# Shaping a minibinder for Immunity protein 50

The site studied here, on Immunity protein 50 from Actinomycetes, mixes greasy side chains with charged ones and with polar backbone groups. Covering the greasy parts is favorable, but any polar group that loses its water needs a new partner. A binder has to manage both at once.

The target sequence: MTAVAHPESGLQKATLTSDDLAETPWDYCRIHALAITDDEGPPDDLTPEEFQEQNDLDPEAPSALELHLDLDYIVSRFDPGPMRDIRYWVAPATLTFSNVWNISGDLRSVCLPLELKSLRREPASPDGEPRWHLEGRDADLRFQASRYTLHLRKPPRYGNRVLRMAERGGISFAPHPFI

The starting binder, 66 residues long: MRLKLLIFTSEDEDDAIAELEELAGKGFVAIPIKNSKDDGYTVVAILPDGDEVPEWVKELYEQLIS

This is the structural model for those sequences.
């Protein structure tokens, strides 16, 4: 076991997963970018005919998607009292959901930056696939996904809850934690 | 793996233009939207899938150009 990733902020590890959901605070995290990717074409180890045979068994099955979010992850907050502004430890982070499908909600009205209220795993559907509700101030997304990872790309900075682009190194979906 | 949709903010017009040019070079249809509440931009980039563009992509595009 290695040392605590960032003792000053209380951050224990620079990579969090859906197993950490119950202990992960999402409130006020700001999303600066969103990307959807898919697998295209057959995998390198399948012929086109083998790939077609897999699709023929369920031609209505949705393509496997990944949902990527670049956000300012709030590790912790410090309340210095009623006469002072609250301060935060914040890191730029990549949130990636795997095997995403059945996206519903208001992707068409996404006004970035989007400020989160919560991320919840909803009760299992009859098919047992995890359902997710990403609730924001102005938009909600609901989708099925098998899991997520959250990679803090840089050590947390102390200050405001939103990082300026220079502080966060621009927009990124790199799945690389800072340690 | 292939990028299908990208939505992001940019604080600077020159940065937004540079991102648009890069996305266009990769075959995306990219549309900048000037934010109404600040000086920034929101860029929406959609990769056309040949003849079969998903319906939600078509609806998004039509809303953005209306």
């Amino acid at each position: 076991m290695t040392a605590v990733a960032h003792p000053e902020s209380g951050l224990q590890k620079a990579t969090l997963t859906s197993d950490d959901l119950a202990e992960t605070p999402w409130d006020y995290c700001r999303i600066h970018a969103l990307a959807i990717t898919d697998d295209e074409g057959p995998p390198d180890d399948l012929t086109p005919e083998e790939f077609q045979e897999q699709n023929d068994l369920d031609p209505e099955a949705p393509s496997a998607l990944e949902l990527h979010l670049d956000l300012d992850y709030i590790v912790s907050r410090f309340d210095p009292g009623p006469m002072r502004d609250i301060r935060y430890w914040v890191a730029p982070a990549t949130l990636t959901f795997s095997n995403v499908w059945n996206i519903s909600g208001d992707l068409r009205s996404v006004c970035l930056p989007l400020e989160l209220k919560s991320l919840r795993r909803e009760p299992a559907s009859p098919d047992g696939e995890p359902r997710w509700h990403l609730e924001g101030r102005d938009a909600d997304l609901r989708f099925q996904a098998s899991r997520y990872t959250l990679h803090l790309r840089k050590p947390p900075r102390y200050g405001n809850r939103v990082l300026r682009m220079a502080e966060r190194g621009g927009i990124s979906f790199a799945p690389h934690p800072f340690i | 793996m292939r990028l299908k949709l990208l939505i992001f903010t940019s604080e600077d017009e020159d940065d937004a233009i540079a991102e648009l040019e890069e996305l266009a070079g990769k075959g995306f249809v990219a549309i900048p939207i000037k934010n109404s509440k600040d000086d920034g931009y929101t860029v929406v980039a959609i990769l056309p899938d040949g003849d079969e563009v998903p319906e939600w992509v078509k609806e998004l595009y039509e809303q953005l150009i209306s």

Every structure and every verdict on binding here is computed, not measured. All mutations are in the binder, and each variant is built on the running best and compared with it.

## The binder's first strand and its helices

Variant Leu3Ala+Leu5Gln+Gln63Glu, modeled against the target, gives a predicted loss in affinity. Two first-strand leucines give up hydrophobic bulk, and the second helix gains a negative charge. Neither the start nor the variant has a reliable pose, so contacts cannot explain the loss.

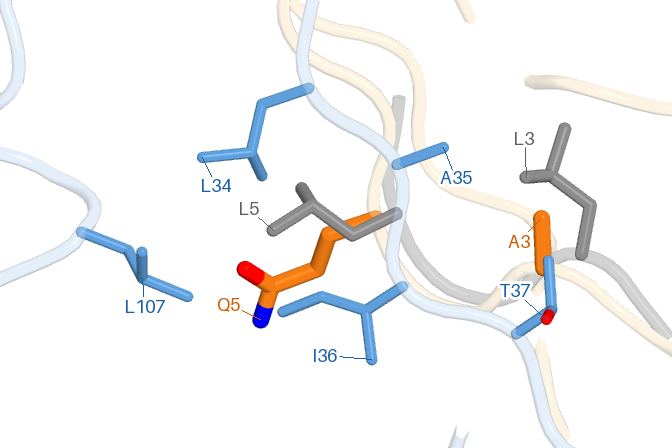
Leu5Gln and Leu3Ala near target Leu34 to Thr37 and Leu107, with old side chains in gray, new ones in orange and target residues in blue. In every panel, a dashed line is a polar contact in that particular model; the discussion ignores those that don't recur across predictions.

When Arg2Lys+Ile7Gln+Thr9His is modeled, the complex is destabilized. All three mutations lie in the first strand, and Gln7 makes a greasy position polar. There is still no trustworthy pose to interpret, and the start remains the running best.

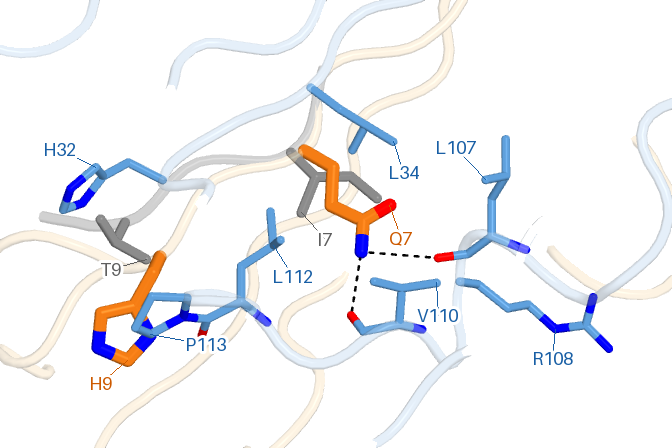
Ile7Gln and Thr9His with target residues including His32, Leu34, Leu112 and Pro113.

What Lys4Val+Glu22Arg does is boost predicted binding greatly, and a definite pose appears. Val4 forms a backbone hydrogen bond with target Ile36 and rests against Ile36, Thr37 and Asp38. The binder's first strand now pairs with the target strand running from His32 to Asp38.

Valine branches near the backbone and favors strands, so it plausibly suits this spot better than a long, charged lysine. Arg22, in the first helix, has no lasting target contact, but the two mutations are not tested apart. Both are carried forward.

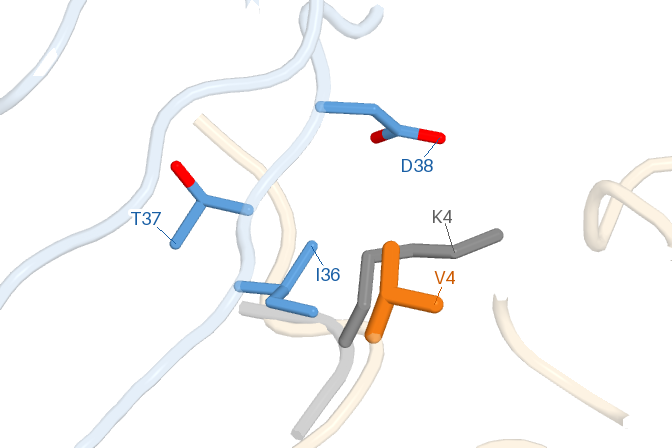
Lys4Val beside target Ile36, Thr37 and Asp38.

## The strand's ends and the second helix

Variant Arg2Ser+Gln63Met brings a large predicted loss in affinity. Arg2 forms a salt bridge with target Asp38 and lies against Glu40, whereas serine keeps only the backbone bond to Asp38. Met63 still touches target Leu107 but cannot reproduce glutamine's hydrogen bonds to the backbone of Gly105 and Leu107. Either polar loss could contribute.

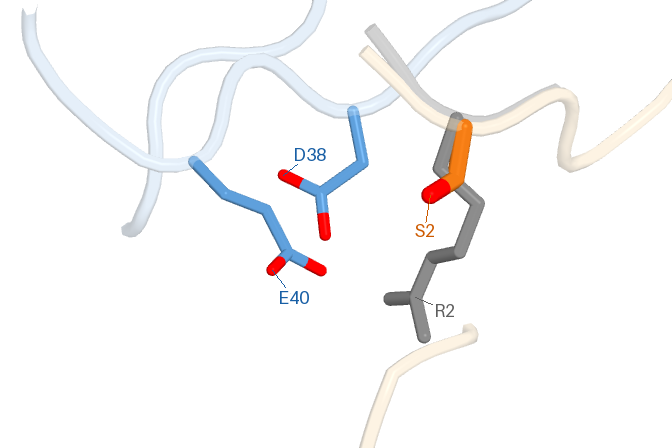
Arg2Ser beside target Asp38 and Glu40.

When Thr9Val+Trp56Leu is modeled, the complex is strongly destabilized. Val9 still touches target Leu112 and Pro113 but lacks the hydroxyl that bonds to the Leu112 backbone. Trp56, in the second helix, spreads over target Ile36, Leu65 and Val100 to Ile103, while leucine reaches only Ile103. The smaller buried surface may be costly in this setting.

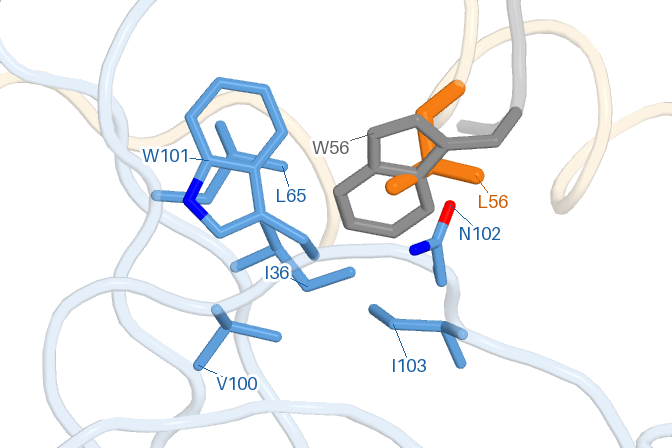
Trp56Leu with target Ile36, Leu65 and Val100 to Ile103.

Thr9Tyr+Val57Ile leaves predicted binding about as it was. Tyr9 keeps the backbone bond to target His32 and the packing against Leu112 and Pro113, while Ile57 only grazes target Ile36 and Leu65. Threonine's bond to the Leu112 backbone is gone, which suggests it is dispensable. The running best stays, with Val4 and Arg22 its only changes.

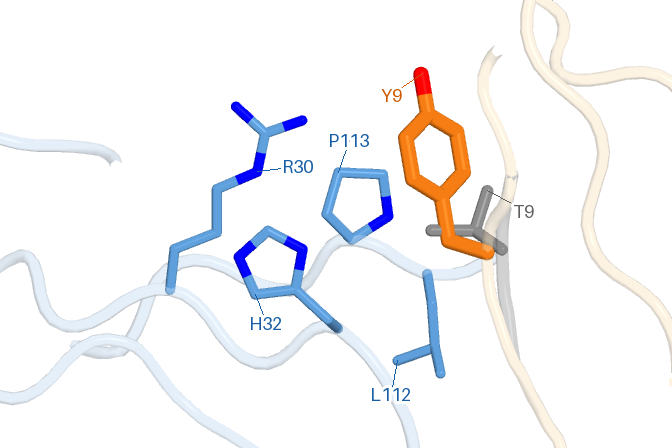
Thr9Tyr near target Arg30, His32, Leu112 and Pro113.

## Side chains along the paired strand

Variant Leu5Val+Ile7Phe+Glu52Asp shows a large predicted loss in affinity, and no reliable pose survives. In the running best, Leu5 lies on target Ile36 and Ile7 on target Leu34 and Leu112, each also making a backbone bond to the target strand. Loop residue Glu52 merely brushes the target. The strand replacements are both hydrophobic, so shape may matter as well as greasiness.

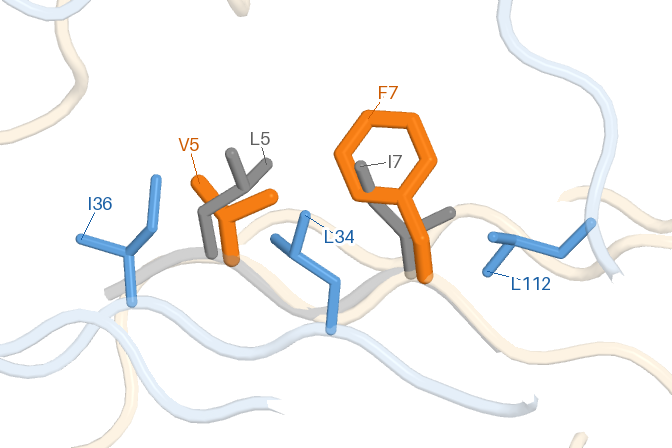
Ile7Phe and Leu5Val with target Leu34, Ile36 and Leu112.

When Leu6Phe+Thr42Lys+Gln63Arg is modeled, the complex is severely destabilized and its pose becomes uncertain. Beforehand, Leu6 rests on target Phe173, third-strand Thr42 grazes target Cys111 and Leu112, and Gln63 bonds to the target backbone. All three replacements are larger and two add charge, so crowding or burial of a charge could be responsible.

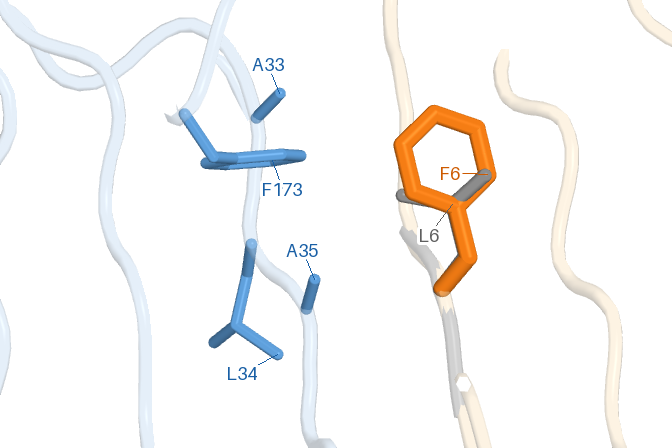
Leu6Phe near target Ala33, Leu34, Ala35 and Phe173.

What Leu3Glu+Leu60Val does is reduce predicted binding sharply, again leaving no dependable pose. Leu3 lightly touches target Ala35, Ile36 and Thr37, a stretch with no positive charge to welcome glutamate. Leu60, in the second helix, sits on target Ile103 and Leu107, which the shorter valine may struggle to reach.

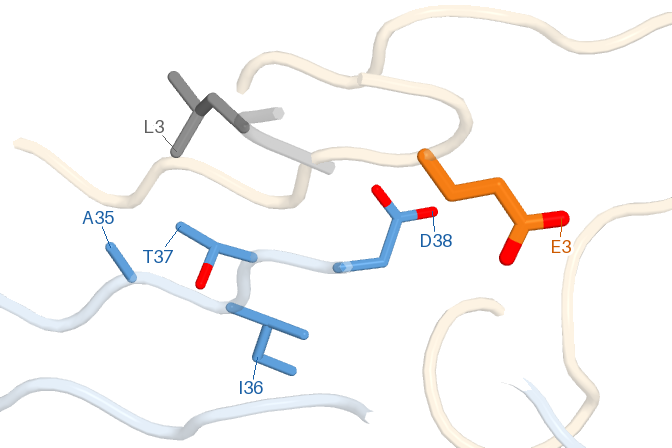
Leu3Glu, with the variant laid onto the earlier design's pose, beside target Ala35 to Asp38.

Variant Met1Ser+Leu3Ile+Thr9Val yields a predicted gain in affinity. Ile3 settles against target Ala35 and Thr37, where leucine makes only glancing contact. Ser1 gives up methionine's packing on target Thr37 and Glu66, and Val9 keeps just its backbone bond to target His32. Elsewhere, binder Phe8 meets target Ile171 and binder Leu64 meets target Val110, although binder Gln63 loses its bond to the target's Leu107 backbone.

Strand-favoring side chains may improve the pairing, but Thr9Val also appears in an earlier loss, and no mutation is isolated here. All three join the running best.

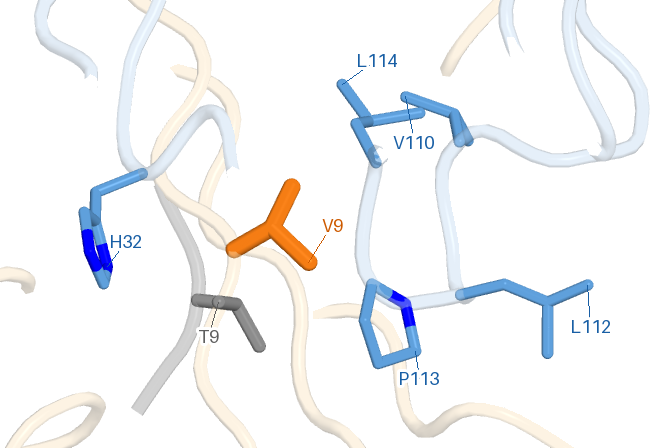
Thr9Val near target His32, Val110 and Leu112 to Leu114.

When Leu5Gln+Ile7Val is modeled, the complex is greatly destabilized and cannot be placed reliably. Glutamine puts a polar amide where Leu5 covers target Ile36, and valine shortens the side chain lying on target Leu34. Both could weaken the hydrophobic cover over the paired backbones.

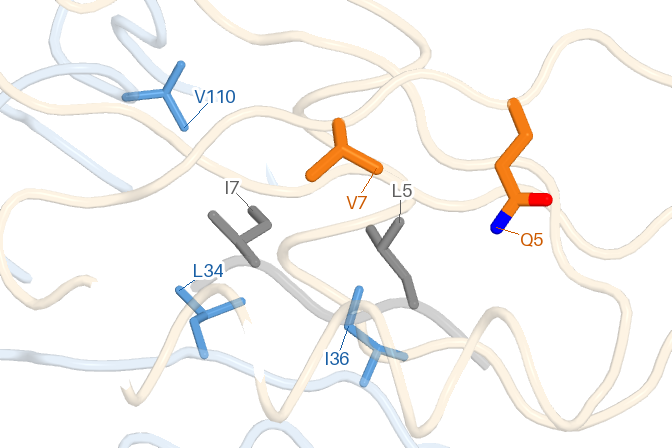
Ile7Val and Leu5Gln, with the variant laid onto the earlier design's pose, near target Leu34, Ile36 and Val110.

Ile7Glu+Glu11Gln reduces predicted binding steeply, and the pose is again undefined. Position 7 faces target Leu34, where a carboxylate would probably shed water without finding a partner. Gln11 also removes a negative charge from a binder loop that just reaches target Arg30.

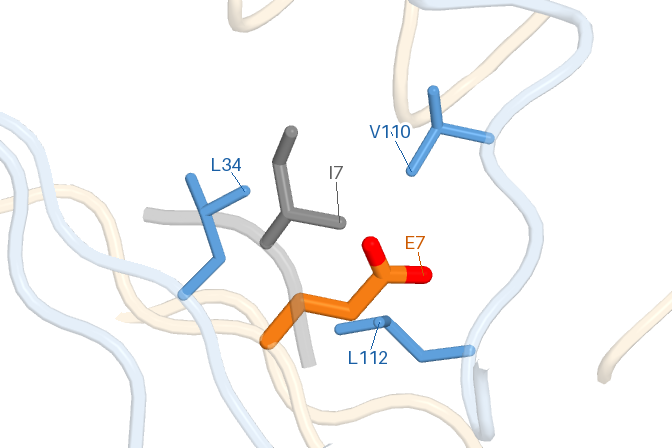
Ile7Glu near target Leu34, Val110 and Leu112.

## The binder's loops and the strand's surroundings

Variant Asp38Glu+Trp56Leu produces a predicted gain in affinity. The binder's own Asp38, in a loop, grazes target Pro113, and Trp56 covers target Ile36, Leu65, Trp101 and Ile103. Neither replacement holds a steady target contact. Elsewhere, binder Val9 gains target Leu112, binder Asp15 gains target Met165, and binder Pro54 moves from target Leu65 to target Asp38. Binder Ile7 and Leu64 lose their packing on target Leu34 and Val110, respectively.

These contacts do not readily explain the gain. Thr9Val and Trp56Leu, which lost as a pair, now coexist in a better-rated design, so their effect appears to depend on the surrounding sequence. Both new mutations are carried forward.

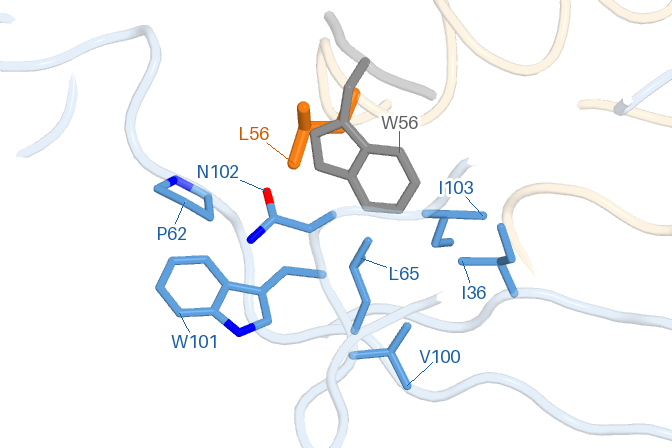
Trp56Leu with target Ile36, Pro62, Leu65 and Val100 to Ile103.

When Leu5Phe+Gly50Phe is modeled, the complex is strongly destabilized. Phe5 keeps the backbone bond to target Ile36 and touches Leu34 as well as Ile36, while loop position 50 stays out of steady contact. Yet binder Ile3 leaves target Phe173, binder Asp15 leaves target Met165, and the salt bridge from binder Glu11 to target Arg30 breaks. A local gain may come at the expense of the wider fit.

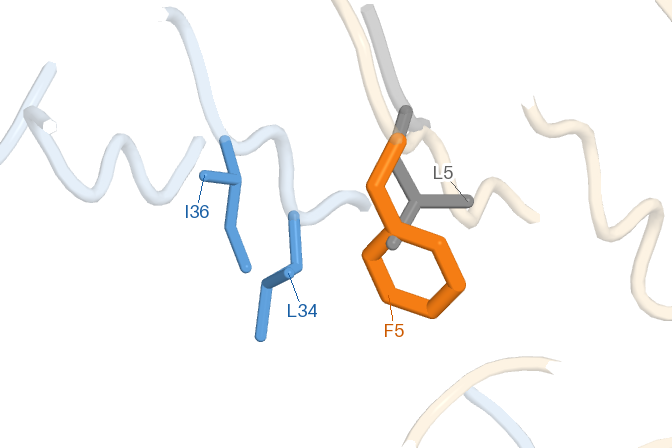
Leu5Phe beside target Leu34 and Ile36.

What Leu5Phe+Gln63Lys does is reduce predicted binding by a wide margin. The ring again spans target Leu34 and Ile36, but Lys63 gives up glutamine's contact with target Leu107. Binder Ile7 gains some packing, while binder Ile3, Phe8 and Glu11 lose target Phe173, Ile171 and Arg30, respectively.

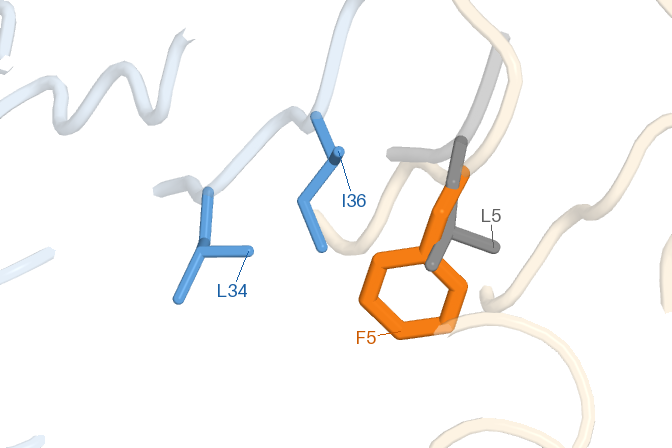
Leu5Phe with target Leu34 and Ile36.

Variant Leu5Phe+Gly40Asn+Glu52Gln shows a predicted loss in affinity, smaller than those of the preceding two. Phe5 packs as before, and two loop positions newly reach the target: Asn40 brushes Leu112 and Pro113, and Gln52 rests on Ser63. These contacts may soften the loss, but the pose shifts, and the links to target Phe173, Arg30 and Met165 disappear.

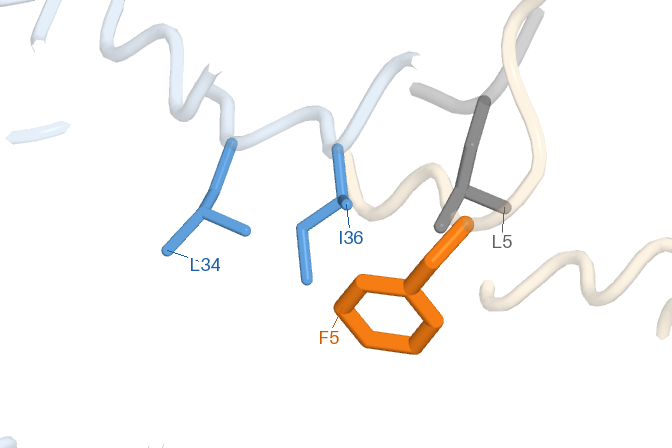
Leu5Phe next to target Leu34 and Ile36.

When Arg2Gln+Glu19Ile is modeled, the complex is greatly destabilized. Like serine earlier, Gln2 keeps the backbone bond to target Asp38 but loses the salt bridge and the packing on Asp38 and Glu40. This supports a role for positive charge here. Ile19, in the first helix, drops glutamate's faint contact with target Ile171. The Ile3 and Glu11 links to target Phe173 and Arg30 vanish too, so their loss is not peculiar to Phe5.

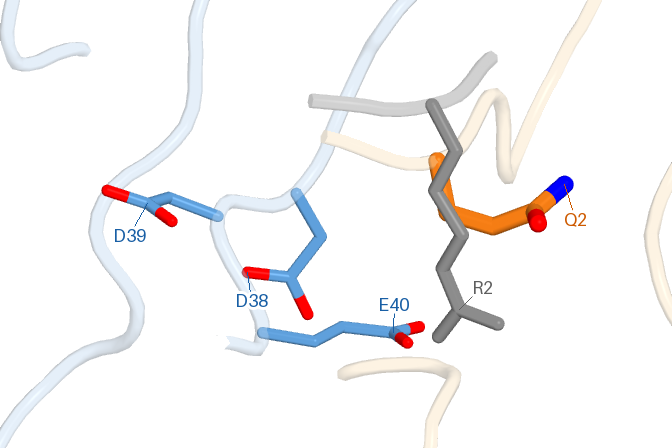
Arg2Gln beside target Asp38, Asp39 and Glu40.

Leu5Phe+Glu59Lys reduces predicted binding sharply. Position 59, in the second helix, has no steady target contact with either charge. Phe5 again covers target Leu34 and Ile36, the pose shifts, and links to target Phe173, Ile171 and Arg30 are lost. Phe5 is never tested alone, but losses with four different sets of partners suggest that its ring fits poorly.

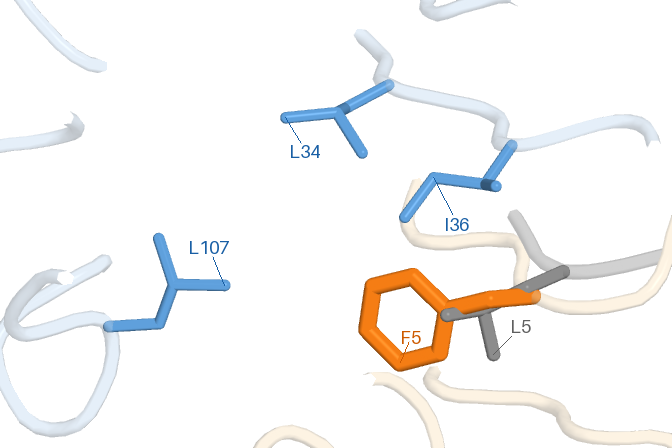
Leu5Phe near target Leu34, Ile36 and Leu107.

## What the target asks of a binder

The best design overall carries Met1Ser+Leu3Ile+Lys4Val+Thr9Val+Glu22Arg+Asp38Glu+Trp56Leu. It has a confidently modeled interface and is predicted to bind far better than the start.

Its sequence: SRIVLLIFVSEDEDDAIAELERLAGKGFVAIPIKNSKEDGYTVVAILPDGDEVPELVKELYEQLIS

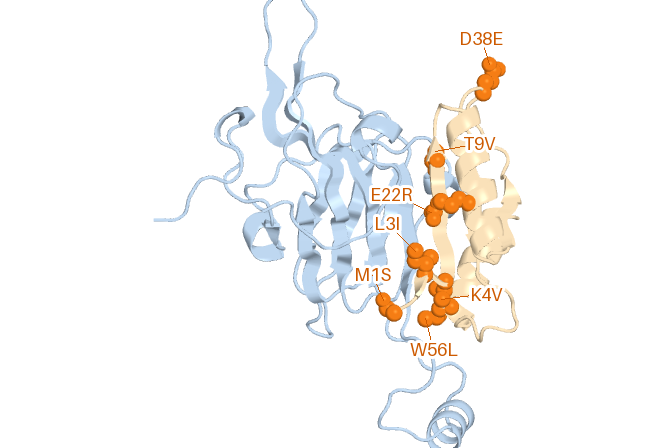
The whole final complex, with the target in pale blue, the binder in pale orange and side chains that differ from the start as orange spheres.

The predictions favor a binder strand that pairs with target His32 to Asp38, through backbone bonds from positions 2, 4, 5, 7 and 9. Its core is aliphatic: Ile3, Val4, Leu5, Leu6 and Ile7, with Ile3 and Leu6 on target Phe173 and neighboring Phe8 on target Ile171. Position 9, beside target Leu112 and Pro113, is more tolerant, accommodating threonine, valine or tyrosine.

Complementary charges flank this core, with binder Arg2 on target Asp38 and binder Glu11 on target Arg30. In the second helix, the models favor keeping Leu60 and Gln63, which join Leu64 around target Leu107, while tryptophan at 56 is not essential. Binder Lys37 bridges to target Asp138, and binder Asn35 and Thr42 bond to the target's Cys111 backbone, though none is tested alone.

The predictions discourage polar or charged side chains at binder positions 3, 5 and 7, aromatic rings at 5, 6 and 7, valine at 5, 7 or 60, and loss of the arginine at 2. Because the mutations come in groups, each of these preferences is an inference from the overall pattern.